Engineer: The target is a cupin domain-containing protein from Burkholderiaceae: MGLVTVDDRQRYAIDARDWMPMKIGEAALPGFFWIPVSGDESGAWASYWMKLEPGARSVMHRHGATELLLILEGVFSDADGADYHAGEVVTYAAGSTHSSYSATGCIVLVVTAADSRVAA

The starting binder is a nanobody, numbered sequentially rather than by an antibody scheme: QVQLVESGGGSVQAGGSLRLSCAASGSTDSINIIGWFRQAPGKEREGVAALNIGYGLTYYADSVKGRFTVSLDNAKNTVYLQMNSLKPEDTALYYCAASLALVAISNDPNAYDYWGQGTQVTVSA

Structure prediction before any mutation:
Amino acid sequence: MGLVTVDDRQRYAIDARDWMPMKIGEAALPGFFWIPVSGDESGAWASYWMKLEPGARSVMHRHGATELLLILEGVFSDADGADYHAGEVVTYAAGSTHSSYSATGCIVLVVTAADSRVAA
Amino acid sequence: QVQLVESGGGSVQAGGSLRLSCAASGSTDSINIIGWFRQAPGKEREGVAALNIGYGLTYYADSVKGRFTVSLDNAKNTVYLQMNSLKPEDTALYYCAASLALVAISNDPNAYDYWGQGTQVTVSA
């Protein structure tokens, strides 16, 4: 195992790319935006920043794989009333279903291996 | 709606090269994954190569690794498949396809939302 070199690392910054509108399949998510961060070459995981504008709320969706969220700014909320604040991590099991929102807006880091799907 | 149009197919001798193009038009701002598939006579459609545009990650089937390269021209909304060292077993109808997925490339044709009409590649011995 060799020491880390310049070719072995990459730095990512939120202000280096523009926020892109987010969808789940054909379903738009008004007030949700994303920026890709890094993805494993084998497809084992990928990460992205996600921003919710104040009042943004998702459609009900099912997670295709375990999804990890690290809250960077603001408050991320589940529809059951749970709130997660900056510095907290929440995980969602593969196959789990929820809708989420942010009253004040938030920025999170998301890590997962698969895309979500719209759920009833 | 997204429309995909393939071009660049043709006939070549084994060892030759071809470059296929997949021009995308319409509502392309949500398209993050472009895949190339092929179907030989009597066979099922199989994934050949793919590009996840947002991450700059590529996928290649084992049968084409080292010979095929996928690339993107953002200005033209066009994805290319450069095919080198072609073999008779590469003979097939080649399709490009687009997925609305953000993160995961899939080899399952059912994971792709938009399809081109296909372009024929024929490689003679």

How does it sit?

Analyst: All structures and outcomes here are computed predictions, and real binding may differ. In CDR2, binder Y55 lies against target P36, S38, G39, A46 and S47, hydrogen-bonding to the S47 backbone. In CDR3, L102 covers target M22 and W34, V103 nestles by target A46, Y48 and A114, and the loop's backbone bonds to target D115.

Engineer: Would N32→D + Y114→D hurt the binder's grip?

Analyst: Yes, predicted binding weakens greatly. N32 in CDR1 rests on target W34, and Y114 in CDR3 hydrogen-bonds to target E26. With two aspartates, no reliable pose emerges. Repulsion from E26 is plausible, but the replacements cannot be separated. The starting design remains the running best.

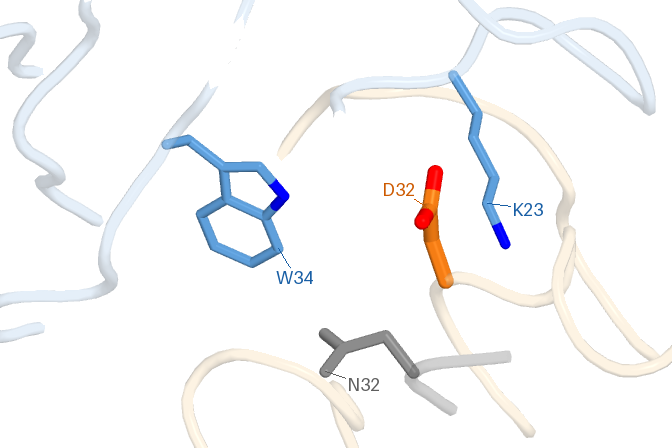
N32→D beside target K23 and W34, with the old side chain gray, the new one orange and target residues blue. Only one of the repeated predictions is pictured each time, with dashes for its possible hydrogen bonds; the text counts only contacts that most of the models share.

Engineer: Say what I105→R does to the interaction.

Analyst: It tightens the modelled interaction, and this design becomes the running best. The CDR3 isoleucine has no consistent partner, whereas arginine lies against target A44. The pose also shifts: binder Q1, Y59 and V103 gain target E26, S42 and T112 respectively, while a few contacts lapse, including binder N32 with target W34. The benefit may come from that resettling as much as from arginine's longer reach.

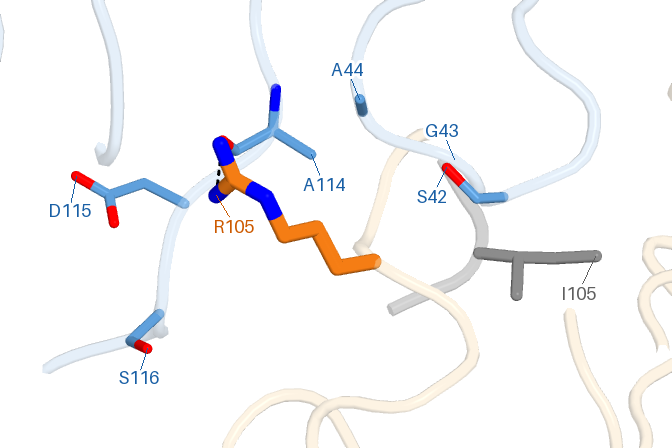
I105→R near target S42, G43, A44 and D115, with the old binder laid onto the new pose.

Engineer: Is L102→R + A104→G a gain or a loss?

Analyst: A predicted gain, and both replacements carry forward. In the shifted pose, L102 touches target W34. Arginine keeps that contact, reaches target M22, hydrogen-bonds to the target's K23 backbone and forms a salt bridge with its D115. A long hydrocarbon stem with a charged tip seems suited to this greasy patch beside an acid. Binder position 104 only grazes the target either way, though its contribution is not isolated.

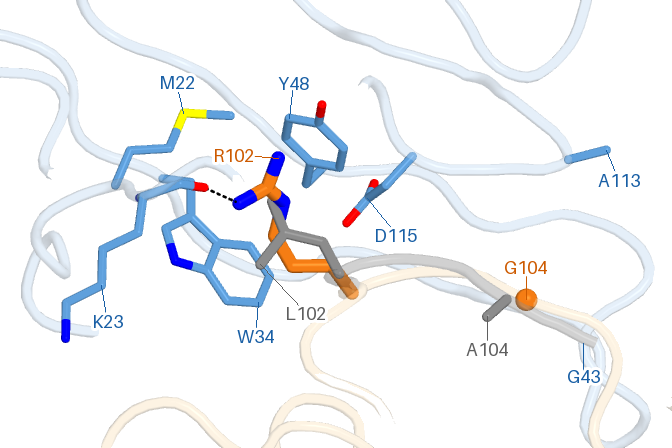
L102→R + A104→G among target M22, K23, W34, G43 and D115.

Engineer: Which direction does affinity move with S106→G?

Analyst: Predicted affinity stays put, as does the running best. This CDR3 serine holds target S42 through both side chain and backbone. Glycine keeps only the bond between backbones, which suggests the hydroxyl is dispensable.

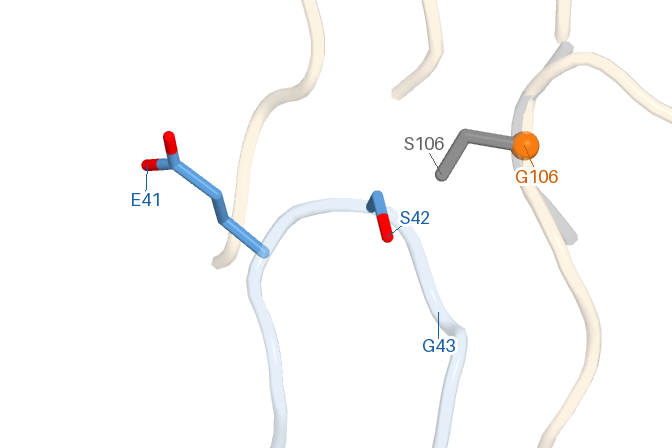
S106→G beside target E41, S42 and G43.

Engineer: Would Y55→N + S106→K weaken the grip?

Analyst: No, binding is expected to hold steady, and neither replacement is kept. Asparagine gives up the tyrosine's broad packing and its bond to target S47. Lysine retains the backbone bond with target S42 and adds a hydrogen bond to the backbone of target E41, while binder N32 regains target W34. Gains may be offsetting losses.

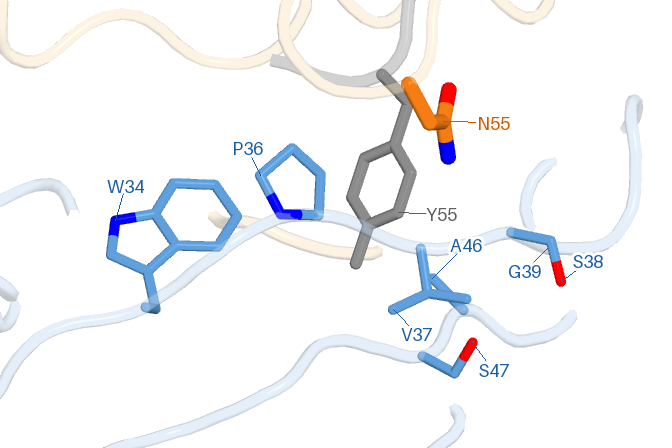
Y55→N near target W34, P36, S38 and S47.

Engineer: What does G54→N + A101→D do to the interaction?

Analyst: It tightens it in the prediction, giving a new running best. In CDR2, glycine scarcely reaches the target, while asparagine rests on target M20 and W34. In CDR3, aspartate keeps alanine's contact with target D115 and adds a salt bridge to target R117, which may compensate for placing two acids close together. Either replacement could supply the gain.

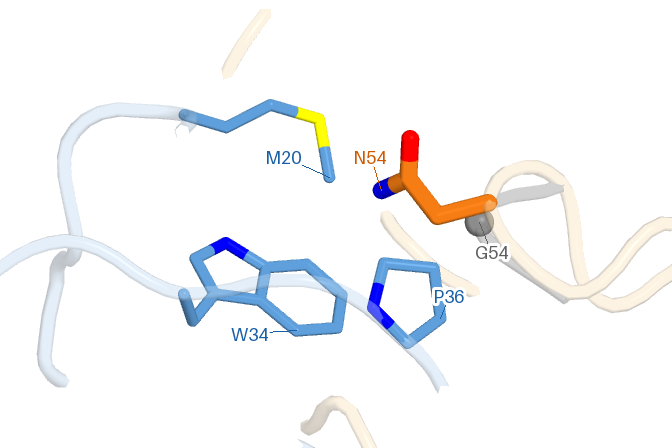
G54→N beside target M20, W34 and P36.

Engineer: Is R105→A + S106→W a gain or a loss, in your view?

Analyst: Seemingly a large loss in computed binding, so the running best stands. R105 lies on target A44 and S106 bonds to target S42, but the new design has no dependable pose to compare. Alanine may remove useful reach, or tryptophan may crowd this target loop.

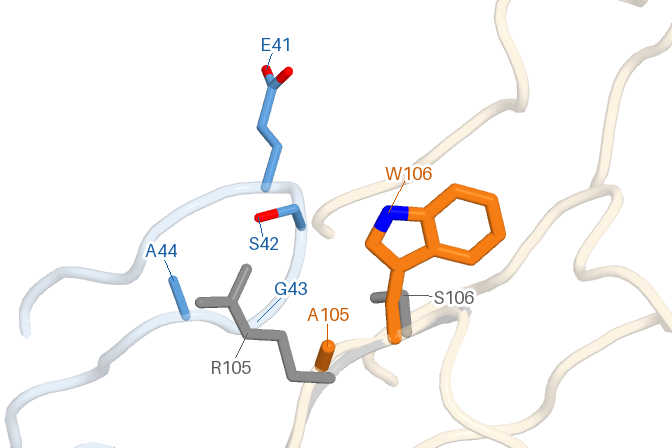
R105→A + S106→W near target E41 through A44, with the variant laid onto the earlier design's pose.

Engineer: Which way does affinity go with G104→L + R105→S?

Analyst: Sharply downward in the prediction, and the pair is dropped. Serine loses arginine's contact with target A44, and leucine, like glycine, merely brushes the surface. Neighbouring binder S106 also loses its side-chain bond to target S42. Both designs that remove R105 fare badly, suggesting it helps seat the loop, although each also adds bulk next door.

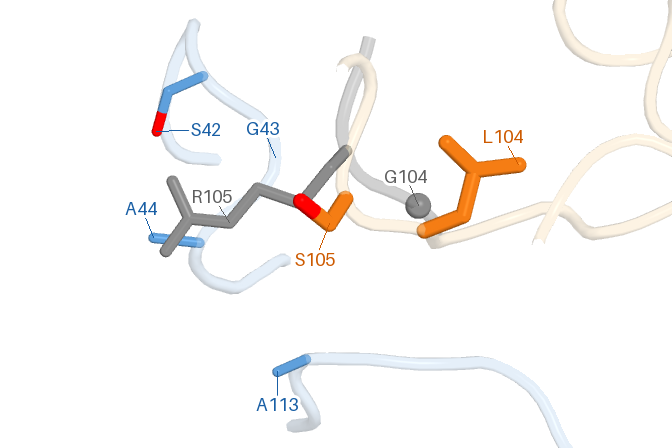
G104→L + R105→S beside target S42, G43, A44 and A113.

Engineer: Would D29→S + R102→L hurt the grip?

Analyst: Yes, modelled binding weakens, leaving the running best unchanged. In CDR1, serine loses the aspartate's salt bridge to target K23. Leucine still covers target M22 and W34, but lacks arginine's bridge to target D115 and its bond to the K23 backbone. Two charge pairs vanish together, so the blame cannot be divided from this design alone.

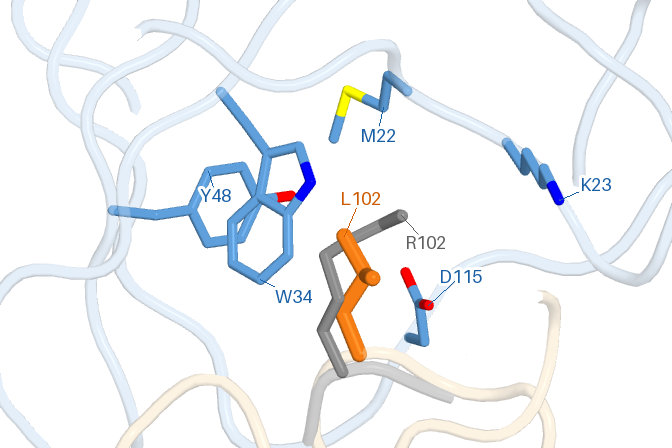
R102→L among target M22, K23, W34 and D115.

Engineer: Say what Y55→N + T58→N does to the interaction.

Analyst: It loosens the predicted interaction, and neither replacement stays. N55 only skims target P36 and V37, where tyrosine packs broadly. Binder position 58, also in CDR2, hardly meets target E41 before or after. Lost packing is a plausible cause, but Y55→N is tolerated alongside S106→K, so the accompanying replacement or the changed background apparently matters.

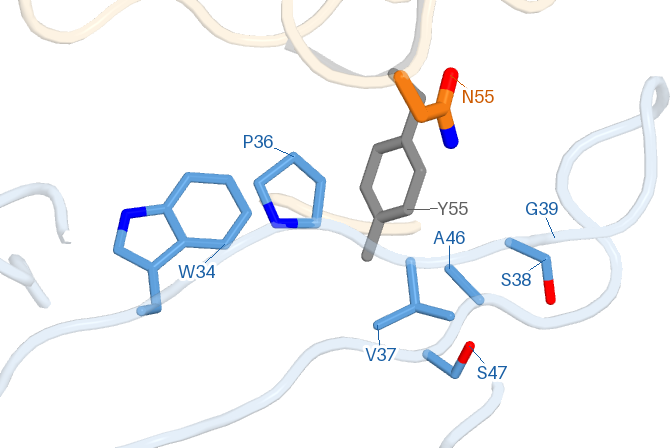
Y55→N near target W34, P36, V37 and S47.

Engineer: Does Y55→A + V103→I come out as a gain or a loss?

Analyst: A large predicted loss, so the running best holds. Alanine leaves just a faint touch on target P36. V103 fits against target W45, A46, T112, A113 and A114, and the larger isoleucine trades W45 and T112 for Y48. Stripping the CDR2 contact, altering the CDR3 fit, or both could be responsible.

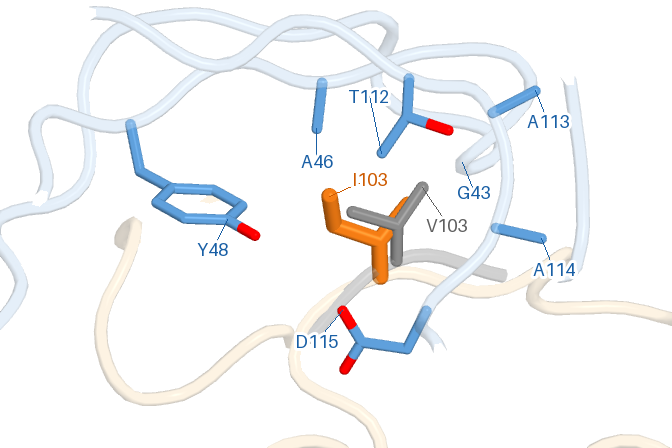
V103→I among target A46, Y48, T112, A113 and A114.

Engineer: Where does affinity move with D29→N + Y114→V?

Analyst: Far downward, as computed, and the design is set aside. Neutral asparagine loses the salt bridge to target K23, and valine cannot replace tyrosine's hydrogen bond to target E26. The pose shifts, and binder L57, D101 and V103 each lose a contact. Both designs that replace binder Y114 suffer badly, so it may steady the pose, though neither isolates it.

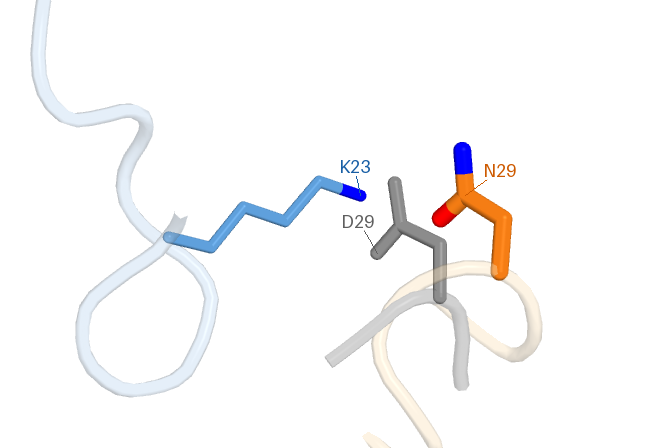
D29→N beside target K23.

Engineer: Would Y55→F + G104→V hurt the binder's hold?

Analyst: No, predicted binding is about level, and the running best stays. Phenylalanine loses the hydrogen bond to target S47 but preserves the ring's packing, extending it to target V37 and Y48. Valine, like glycine, makes only glancing contact. The bridge from binder D29 to target K23 also disappears, so neither that bridge nor the tyrosine hydroxyl looks essential.

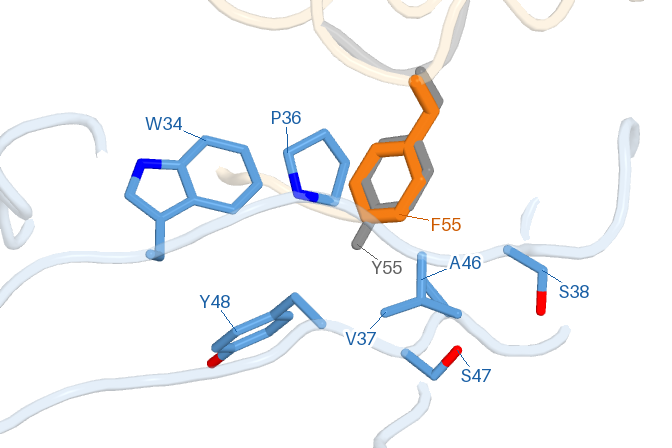
Y55→F among target W34, P36, V37, S47 and Y48.

Engineer: What does R102→L alone do to the interaction?

Analyst: It loosens the modelled interaction, so arginine stays. Leucine still touches target W34 and D115 and keeps the backbone bond to D115. It loses the salt bridge, the contact with target M22 and the bond to the target's K23 backbone. This isolates arginine's advantage, and suggests that its removal could explain much of the loss with D29→S + R102→L.

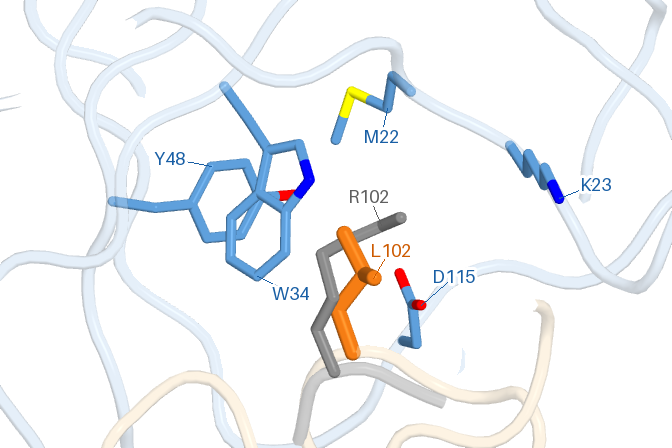
R102→L beside target M22, K23, W34, Y48 and D115.

Engineer: Is Y55→A + L100→Q a gain or a loss?

Analyst: A heavy loss in expected binding, and neither replacement is kept. Alanine again abandons nearly all of tyrosine's contacts. In CDR3, glutamine keeps leucine's contact with target G25 and adds a hydrogen bond to target E26, but binder Q1 and S27 let go of E26, and binder S30 of target K23. Both designs containing Y55→A fare very poorly, which points to alanine being too small without proving it.

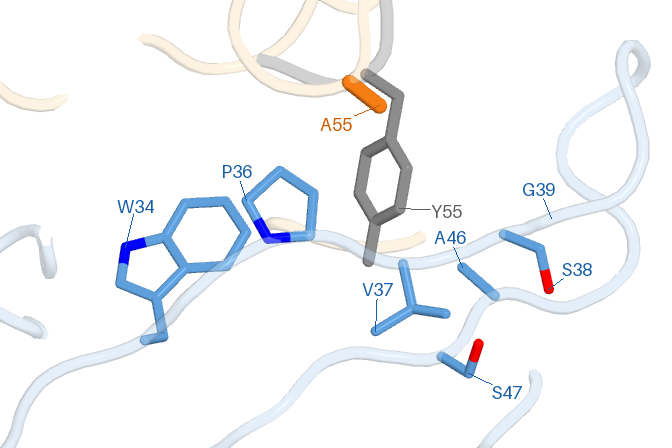
Y55→A near target W34, P36, S38, A46 and S47.

Engineer: Which direction does affinity take with Y55→L?

Analyst: Essentially nowhere in the prediction, so the running best keeps tyrosine. Leucine holds target P36 and S38 while giving up target W34, A46 and S47, and binder R102 picks up target Y48. An aromatic ring is apparently optional, and a medium-sized hydrophobic side chain may be enough.

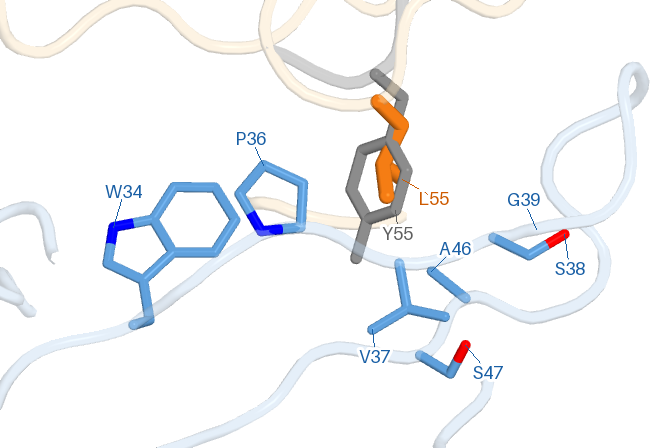
Y55→L near target W34, P36, S38, A46 and S47.

Engineer: Which design is best overall?

Analyst: The one carrying G54→N + A101→D + L102→R + A104→G + I105→R. It is predicted to bind far better than the start, with a confidently modelled interface: QVQLVESGGGSVQAGGSLRLSCAASGSTDSINIIGWFRQAPGKEREGVAALNINYGLTYYADSVKGRFTVSLDNAKNTVYLQMNSLKPEDTALYYCAASLDRVGRSNDPNAYDYWGQGTQVTVSA

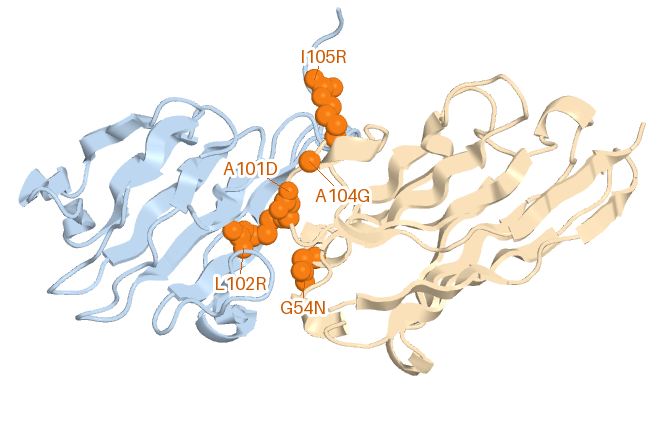
The whole final complex, with the target pale blue, the binder pale orange and side chains that differ from the start as orange spheres.

Engineer: What does this target want from a binder?

Analyst: The predictions most clearly favor two CDR3 arginines, each supported by a single replacement. R102 spans target M22 and W34 and pairs with target D115, while R105 lies against target A44. They also favor binder N54 on target M20 and W34 together with binder D101 facing target R117, though only the pair is assessed.

At binder position 55, they favor hydrophobic bulk over target P36 and S38, with tyrosine, leucine and apparently phenylalanine all serving. With less certainty, they favor keeping binder V103 in its snug site and binder Y114 bonded to target E26. Binder position 106 seems to need only its backbone bond to target S42, and position 104 accepts glycine or, alongside F55, valine.

The predictions disfavor leucine at binder position 102. From paired replacements, they also warn against alanine at 55, replacing Y114, and shortening R105 while adding a bulky neighbour.